# Side-chain replacements in a nanobody against a Burkholderia pseudomallei acyl carrier protein

The starting design is a 116-residue nanobody (VHH) modelled against a helical face and an adjoining loop of an acyl carrier protein from Burkholderia pseudomallei. All structures and binding effects described here come from computation, not from measurement.

Target sequence: SASPAASPPQPGDAPAPARLHAYLRDKLSQVLKLPPERIETDASFASYGVDSIMAMALITALEKELGSLPKTLFFEHESIEELGEYLLERQGQERACHASNV

Starting design: QVQLVESGGGLVQPRGSLRLSCAASGFTSSIIEMSWYRQAPGKEREMVSTILKSSGSTNYSDSVKGRFTISRDNAKNTVYLHMNSLKPEDTAVYYCNAFAFGENPWGQGTQVTVSS

The two are predicted to dock like this:
Amino acid sequence: SASPAASPPQPGDAPAPARLHAYLRDKLSQVLKLPPERIETDASFASYGVDSIMAMALITALEKELGSLPKTLFFEHESIEELGEYLLERQGQERACHASNV
Amino acid sequence: QVQLVESGGGLVQPRGSLRLSCAASGFTSSIIEMSWYRQAPGKEREMVSTILKSSGSTNYSDSVKGRFTISRDNAKNTVYLHMNSLKPEDTAVYYCNAFAFGENPWGQGTQVTVSS
């Protein structure tokens, strides 16, 4: 049986990428001062006017909750979809390393 | 260790009210979203309501809009589901879920029964 810490996904559950996309949309909305519904998950960050100064502000805000992040984050990942994929993959690698540290 | 503890379920009459609570503890990453799901007998588990930690932004399924309210107490890592105008169709096991980066646990569930 599944433990309280984790269980298999069920058809009615929101998938992890969608939940992360909602979080990222919310963060961009706060920094960009735009309503969340104006932020598309597949649009480039540059299309919203994100420059290097704003990218660093976004990284700083994300690090409060997600831990240390590369300073190149918003140059290497150009949309919420790309960034979300990176974050999920990175977190999976970190959890695997931690779990094997026995 | 990561835990979600739900409480507040029970038997209630139609048009009645209940408040469910879900307390989170033991998380190693920040919780970014908490949510309530429900599963009625013979049906798939479905989303009821979600709340984002940072903004407090909420979302509701159409079936509960206007009747249920999700709220949070970030100091206690607790979310609440205030259920009003309950209907027999709301009868289900209600599950708390937390999305913390790398951790997505579920509670054991609390039964809500709405009977005439």

Residues are numbered sequentially along each chain, not by an antibody scheme. Target R19 is a focus of polar contacts, forming a salt bridge with binder E33 and hydrogen bonds with binder S35, N97 and N104. In CDR3, F99 lies against target A16, R19 and L20, and F101 against target L20, L66, L87 and Q91. CDR1 meets target Y23 and E65, CDR2 gathers around target D26, and framework residues Y37, E44, R45 and W106 contact the target's N-terminal region.

Each variant is made from, and compared with, the working design, meaning the best design up to that point.

## F101L and N104D

With F101L and N104D in CDR3, the nanobody is predicted to be a poorer binder than the starting design. One replacement shrinks the side chain facing target L20 and L66, and the other makes a hydrogen-bond partner of target R19 acidic. The variant has no reliable pose, and this comparison cannot separate the two effects. The pair is not kept.

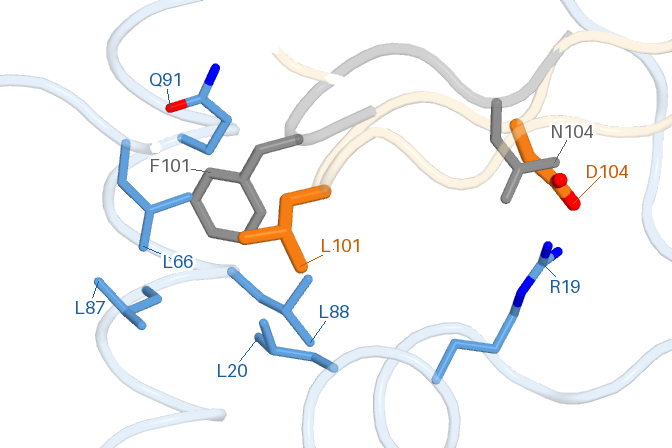
Binder F101L and N104D overlaid on the earlier pose near target R19, L20, L66 and Q91, with old side chains gray, new ones orange and target residues blue. Dashes in these pictures mark polar contacts in a single prediction; the text follows the consensus of the predictions, so the two can differ.

## F99L and F101I

In the model, F99L with F101I is a large loss for binding. These CDR3 rings cover the largely nonpolar target surface that includes A16, L20, L66 and L87. Smaller aliphatic side chains may leave too much of it uncovered, although no dependable structure is available to check this. The starting design stays.

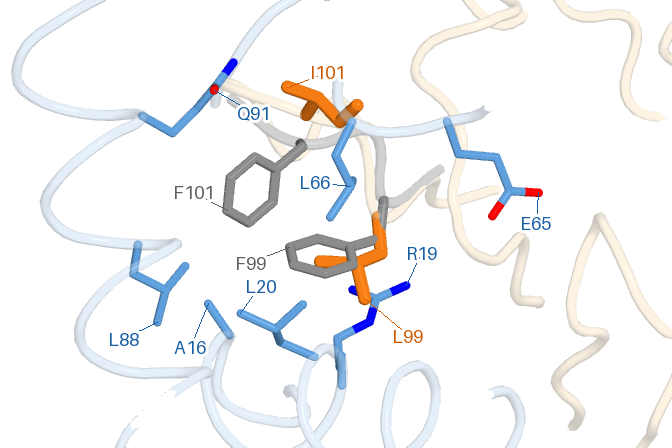
Binder F99L and F101I overlaid on the earlier pose, beside target A16, R19, L20 and L66.

## P105N

P105N is predicted to be a major setback. This CDR3 proline only grazes target P4 and A6, so its contacts do not explain why the variant cannot be placed with confidence. Proline restricts the backbone and may help hold CDR3 in shape. It is retained.

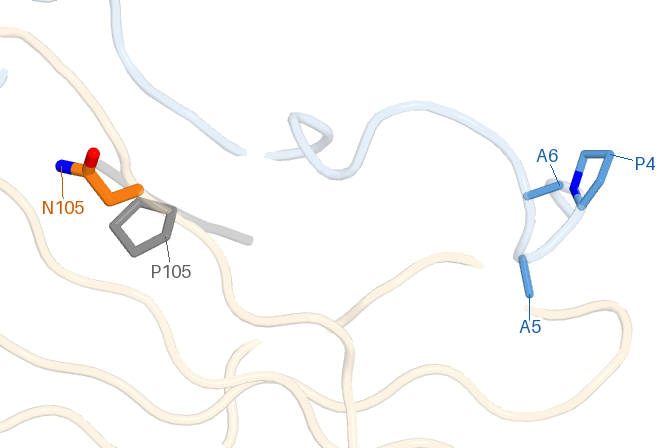
Binder P105N with target P4, A5 and A6.

## F101L

The F101L variant is expected to bind the target more tightly than the starting design. Leucine keeps the phenylalanine's contacts with target L20, L66 and Q91 and gives up that with L87. A branched aliphatic side chain may fit this leucine-rich patch more comfortably than a rigid ring.

F101L enters the working design. Its success alone points to N104D as the liability in the first variant, even though an acid might seem a natural partner for target R19.

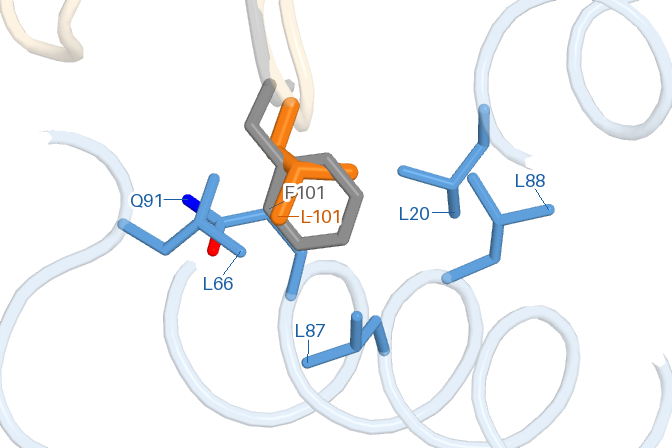
Binder F101L among target L20, L66, L87, L88 and Q91.

## S30D and L101I

Together, S30D and L101I weaken predicted binding. In CDR1, S30 rests against target E65 and hydrogen-bonds to its backbone, whereas D30 makes no stable contact, possibly because the acids repel. Binder I101 keeps the leucine's partners and adds target L87 and L88.

The pose also shifts. Binder I32 reaches target L66 and binder F99 reaches target Y23, but binder S35 loses its hydrogen bond to target R19, and binder Y37 and E44 stop packing against target D13 and P11. The added packing apparently does not make up for these losses, and neither replacement is carried forward.

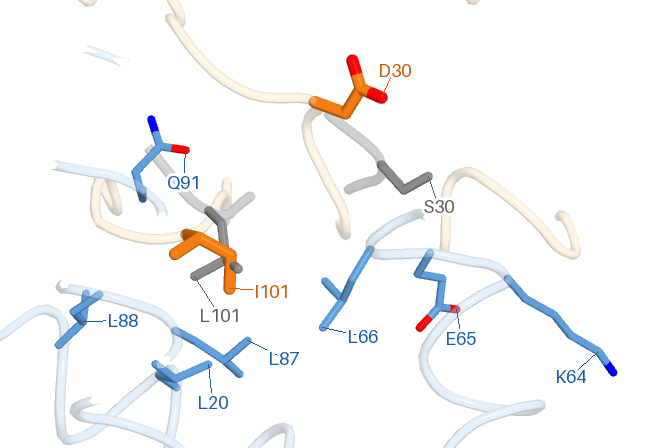
Binder S30D and L101I with target L20, E65, L66, L87, L88 and Q91.

## S29F

S29F in CDR1 gives what is predicted to be a far poorer binder than the working design. The serine makes only glancing contact with target Q91, and the variant yields no trustworthy pose. The contacts offer little explanation, though a bulky ring could crowd the interface edge or distort the loop. Serine stays.

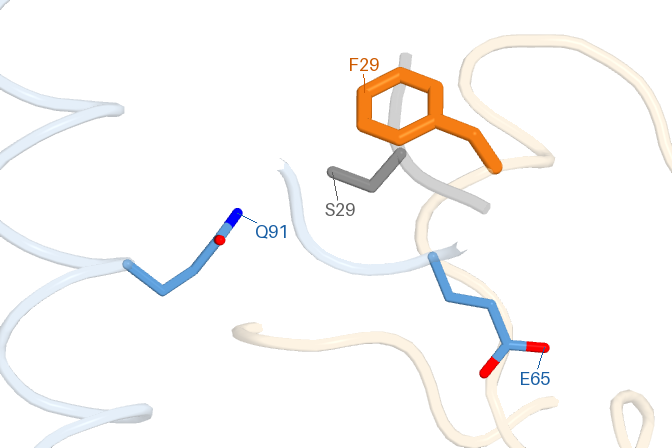
Binder S29F near target E65 and Q91.

## I32T and S54D

By the calculation, I32T with S54D is a heavy loss for binding. I32 in CDR1 lies against target Y23, and S54 in CDR2 hydrogen-bonds to target K27 in the working design. The variant's placement is uncertain. Threonine offers the tyrosine less nonpolar surface, and aspartate would sit near target D26 as well as K27, so either could be responsible. Both are dropped.

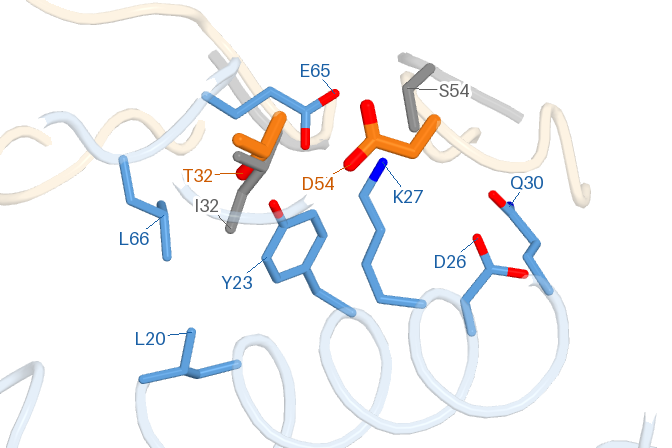
Binder I32T and S54D overlaid on the earlier pose, near target Y23, D26, K27 and Q30.

## L52M and F99N

L52M with F99N is a severe predicted setback. L52 in CDR2 contacts target D26, while binder F99 covers target A16, R19 and L20, and no convincing complex emerges once they are replaced. Exchanging a ring for a small polar amide is the more drastic change, but its share of the loss is not isolated. Neither is kept.

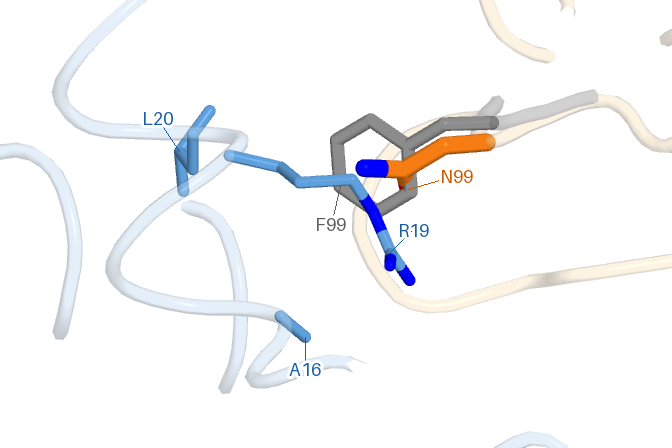
Binder F99N with target A16, R19 and L20.

## N104R

The N104R variant is expected to bind far less tightly than the working design. A neutral hydrogen-bond partner of target R19 becomes a long, positively charged side chain, and the pose is no longer well defined. Repulsion is plausible, but aspartate also appears unfavorable here, so the position may need a small, neutral polar group. Asparagine remains.

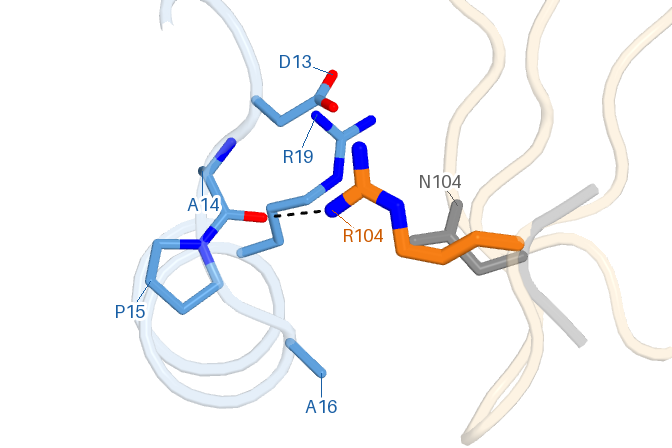
Binder N104R beside target D13, A14, P15, A16 and R19.

## N97D

N97D sharply weakens computed binding. This CDR3 asparagine hydrogen-bonds to target R19, and although aspartate could in principle form a salt bridge, the variant has no reliable pose. Binder E33 already pairs with that arginine, so another carboxylate may repel E33 or cost too much to strip of water. The replacement is discarded.

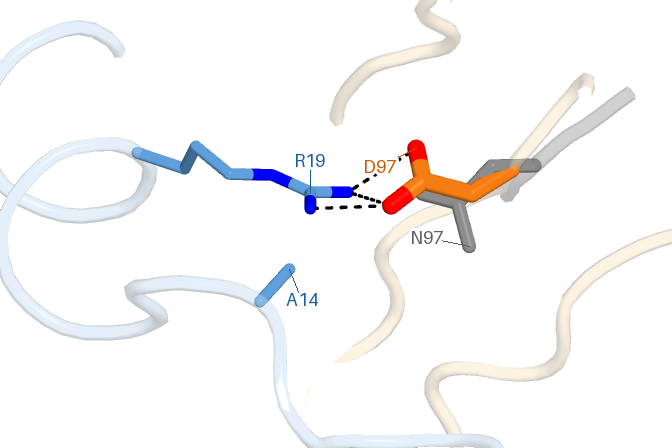
Binder N97D with target A14 and R19.

## F99Y

With F99Y, the nanobody is predicted to be a much poorer binder than the working design. Tyrosine adds only a hydroxyl to the ring lying on target A16, R19 and L20, yet the complex can no longer be modelled with confidence. The site may lack either room or a hydrogen-bond partner for that group. Phenylalanine stays.

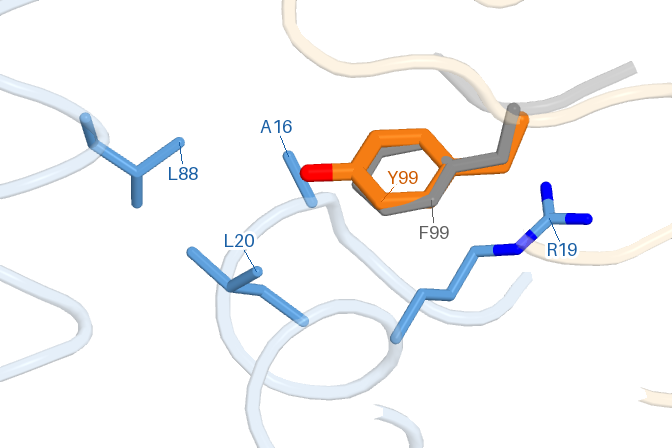
Binder F99Y with target A16, R19, L20 and L88.

## S55D and F99Y

In the model, S55D with F99Y is a large loss for binding. S55 in CDR2 hydrogen-bonds to target D26, so aspartate would bring like charges together. No credible pose results, but F99Y alone already does comparable harm, leaving the effect of S55D unknown. The working design is unchanged.

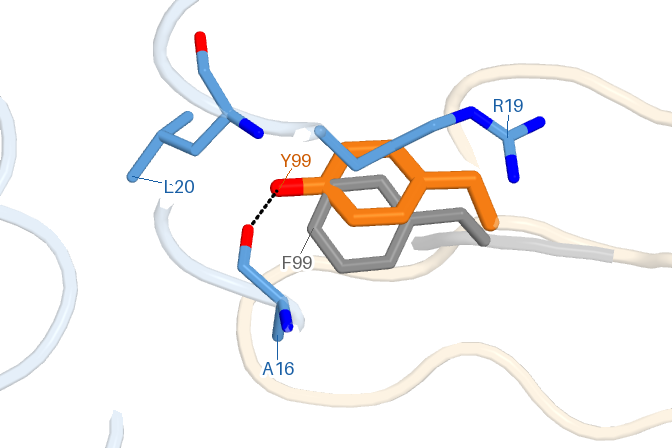
Binder F99Y beside target A16, R19 and L20.

## F99I

F99I is predicted to be a major setback. Isoleucine is nonpolar but shorter and branched near the backbone, and the variant finds no settled position on the target. Every variant lacking binder F99 fares badly, which suggests that target A16, R19 and L20 call for a side chain both flat and nonpolar. F99 is retained.

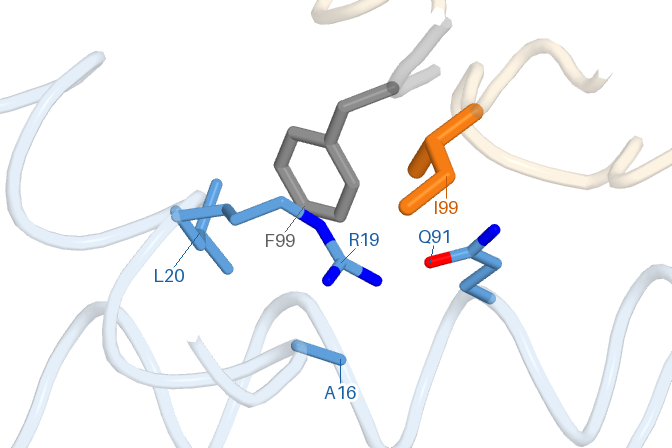
Binder F99I with target A16, R19, L20 and Q91.

## I32L

The I32L variant is expected to bind more tightly than the working design. Leucine preserves the CDR1 contact with target Y23 and also reaches target E65 and L66, probably because it branches farther from the backbone. Elsewhere, binder R45 gains a hydrogen bond to the backbone of target P8, while binder E44 and L101 lose contact with target P11 and L66, respectively. I32L joins F101L in the working design.

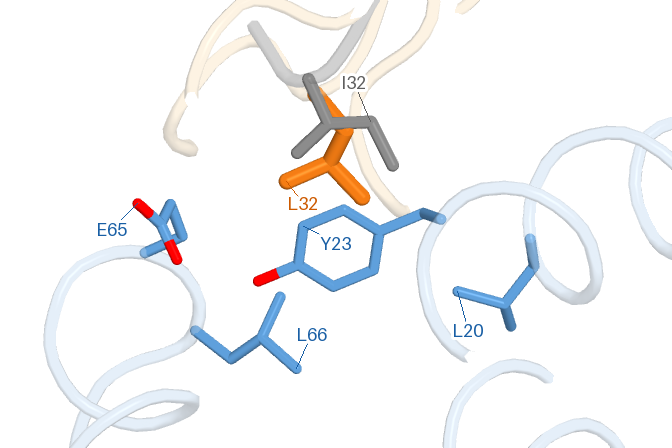
Binder I32L among target L20, Y23, E65 and L66.

## E33D

E33D improves predicted binding. Both acids at this CDR1 position form a salt bridge with target R19, and with aspartate, binder E44 regains its contact with target P11. The shorter side chain may hold the same charge pair with less flexibility to lose, though the contacts alone do not establish this. E33D is carried forward.

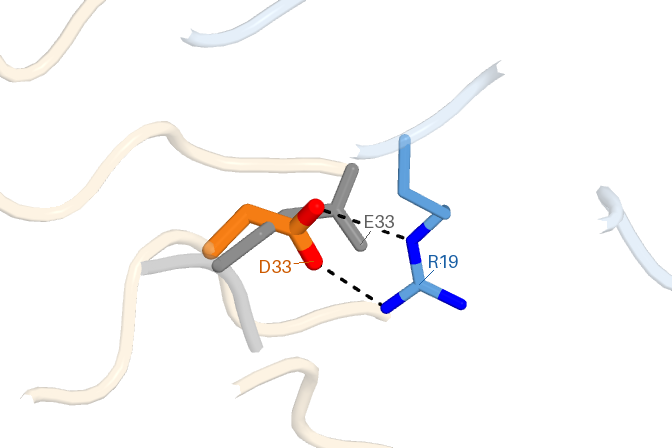
Binder E33D with target R19.

## S35L

S35L gives what is computed to be a far poorer binder than the working design. Leucine still touches target R19 but cannot make the serine's hydrogen bond. Binder Y37 loses both its packing against target D13 and its hydrogen bond to the backbone of target A14, and binder Q39 loses a hydrogen bond to target Q10.

The extra bulk seems to lift the framework off the target loop, and a new hydrogen bond from binder S54 to target Q30 does not compensate. S35 stays.

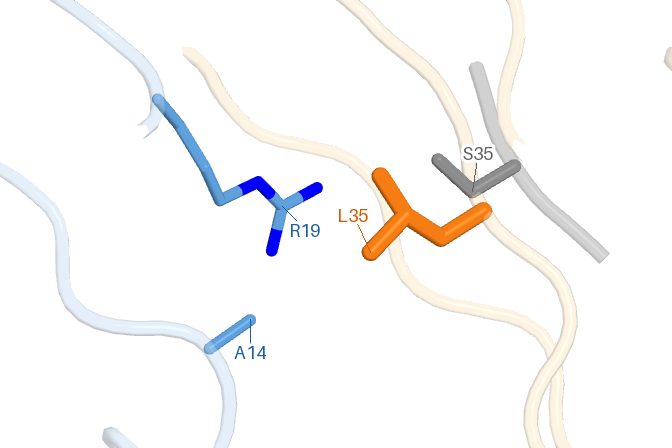
Binder S35L with target A14 and R19.

## S30R and S54T

By the calculation, S30R with S54T is a gain for binding. Binder R30 gives up the serine's hydrogen bond to the backbone of target E65 and only brushes target E65, L66 and G67. Binder T54 trades a hydrogen bond to target K27 for packing against K27 and Q30. Binder L52 also reaches target A22, and the backbone of binder S55 hydrogen-bonds to target D26, while binder Q39 loses its bond to target Q10.

These changes suggest a better-seated CDR2, but arginine could also help through attraction to target E65, so neither replacement can be credited alone. Both enter the working design.

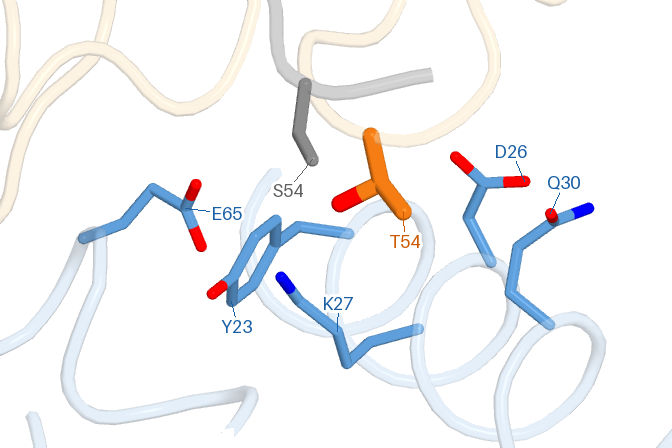
Binder S54T with target Y23, D26, K27 and Q30.

## T54R

T54R is a severe predicted setback. The compact threonine rests against target K27 and Q30, whereas the arginine variant cannot be positioned reliably. A long, positively charged side chain may crowd this part of the helix or repel the lysine. Threonine is kept.

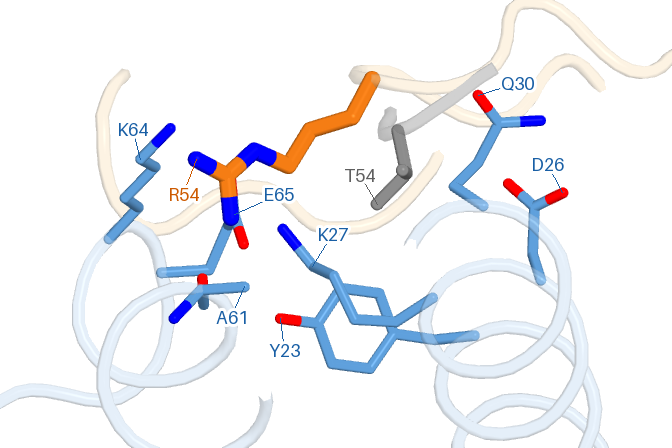
Binder T54R overlaid on the earlier pose, near target Y23, D26, K27, Q30 and E65.

## The design carrying S30R, I32L, E33D, S54T and F101L

The best design combines these five replacements. It has a confidently modelled interface and is predicted to bind far better than the starting design.

Final design: QVQLVESGGGLVQPRGSLRLSCAASGFTSRILDMSWYRQAPGKEREMVSTILKTSGSTNYSDSVKGRFTISRDNAKNTVYLHMNSLKPEDTAVYYCNAFALGENPWGQGTQVTVSS

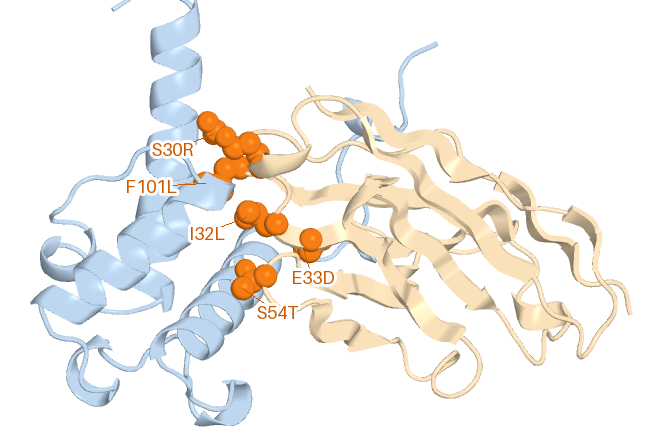
The whole final complex, with the target pale blue, the binder pale orange and the side chains that differ from the start as orange spheres.

## What the target asks of a binder

Around target R19, the predictions favor a short acid at binder position 33, supported by neutral hydrogen-bonding side chains at 35 and 97. They disfavor leucine at 35, an added acid at 97 and charge at 104, although binder N104 is not among the final design's main contacts.

On the target's nonpolar surface, shape appears to matter as much as hydrophobicity. The predictions favor phenylalanine at binder position 99 over target A16, R19 and L20, leucine at 101 against target L20, L66, L87 and Q91, and leucine at 32 against target Y23, E65 and L66. Even tyrosine or isoleucine at 99 carries a large predicted cost.

Along target A22, D26, K27 and Q30, the favored binder residues are the uncharged L52, T54 and S55, with T54 tested only alongside binder R30. Variants with either charge at 54 fare poorly, though only arginine is tested alone. Finally, the predictions favor keeping binder Y37, E44 and R45 seated on the target loop from Q10 to A14, and leaving binder S29 and P105 in place, since the replacements tried there are costly despite how little these residues touch the target.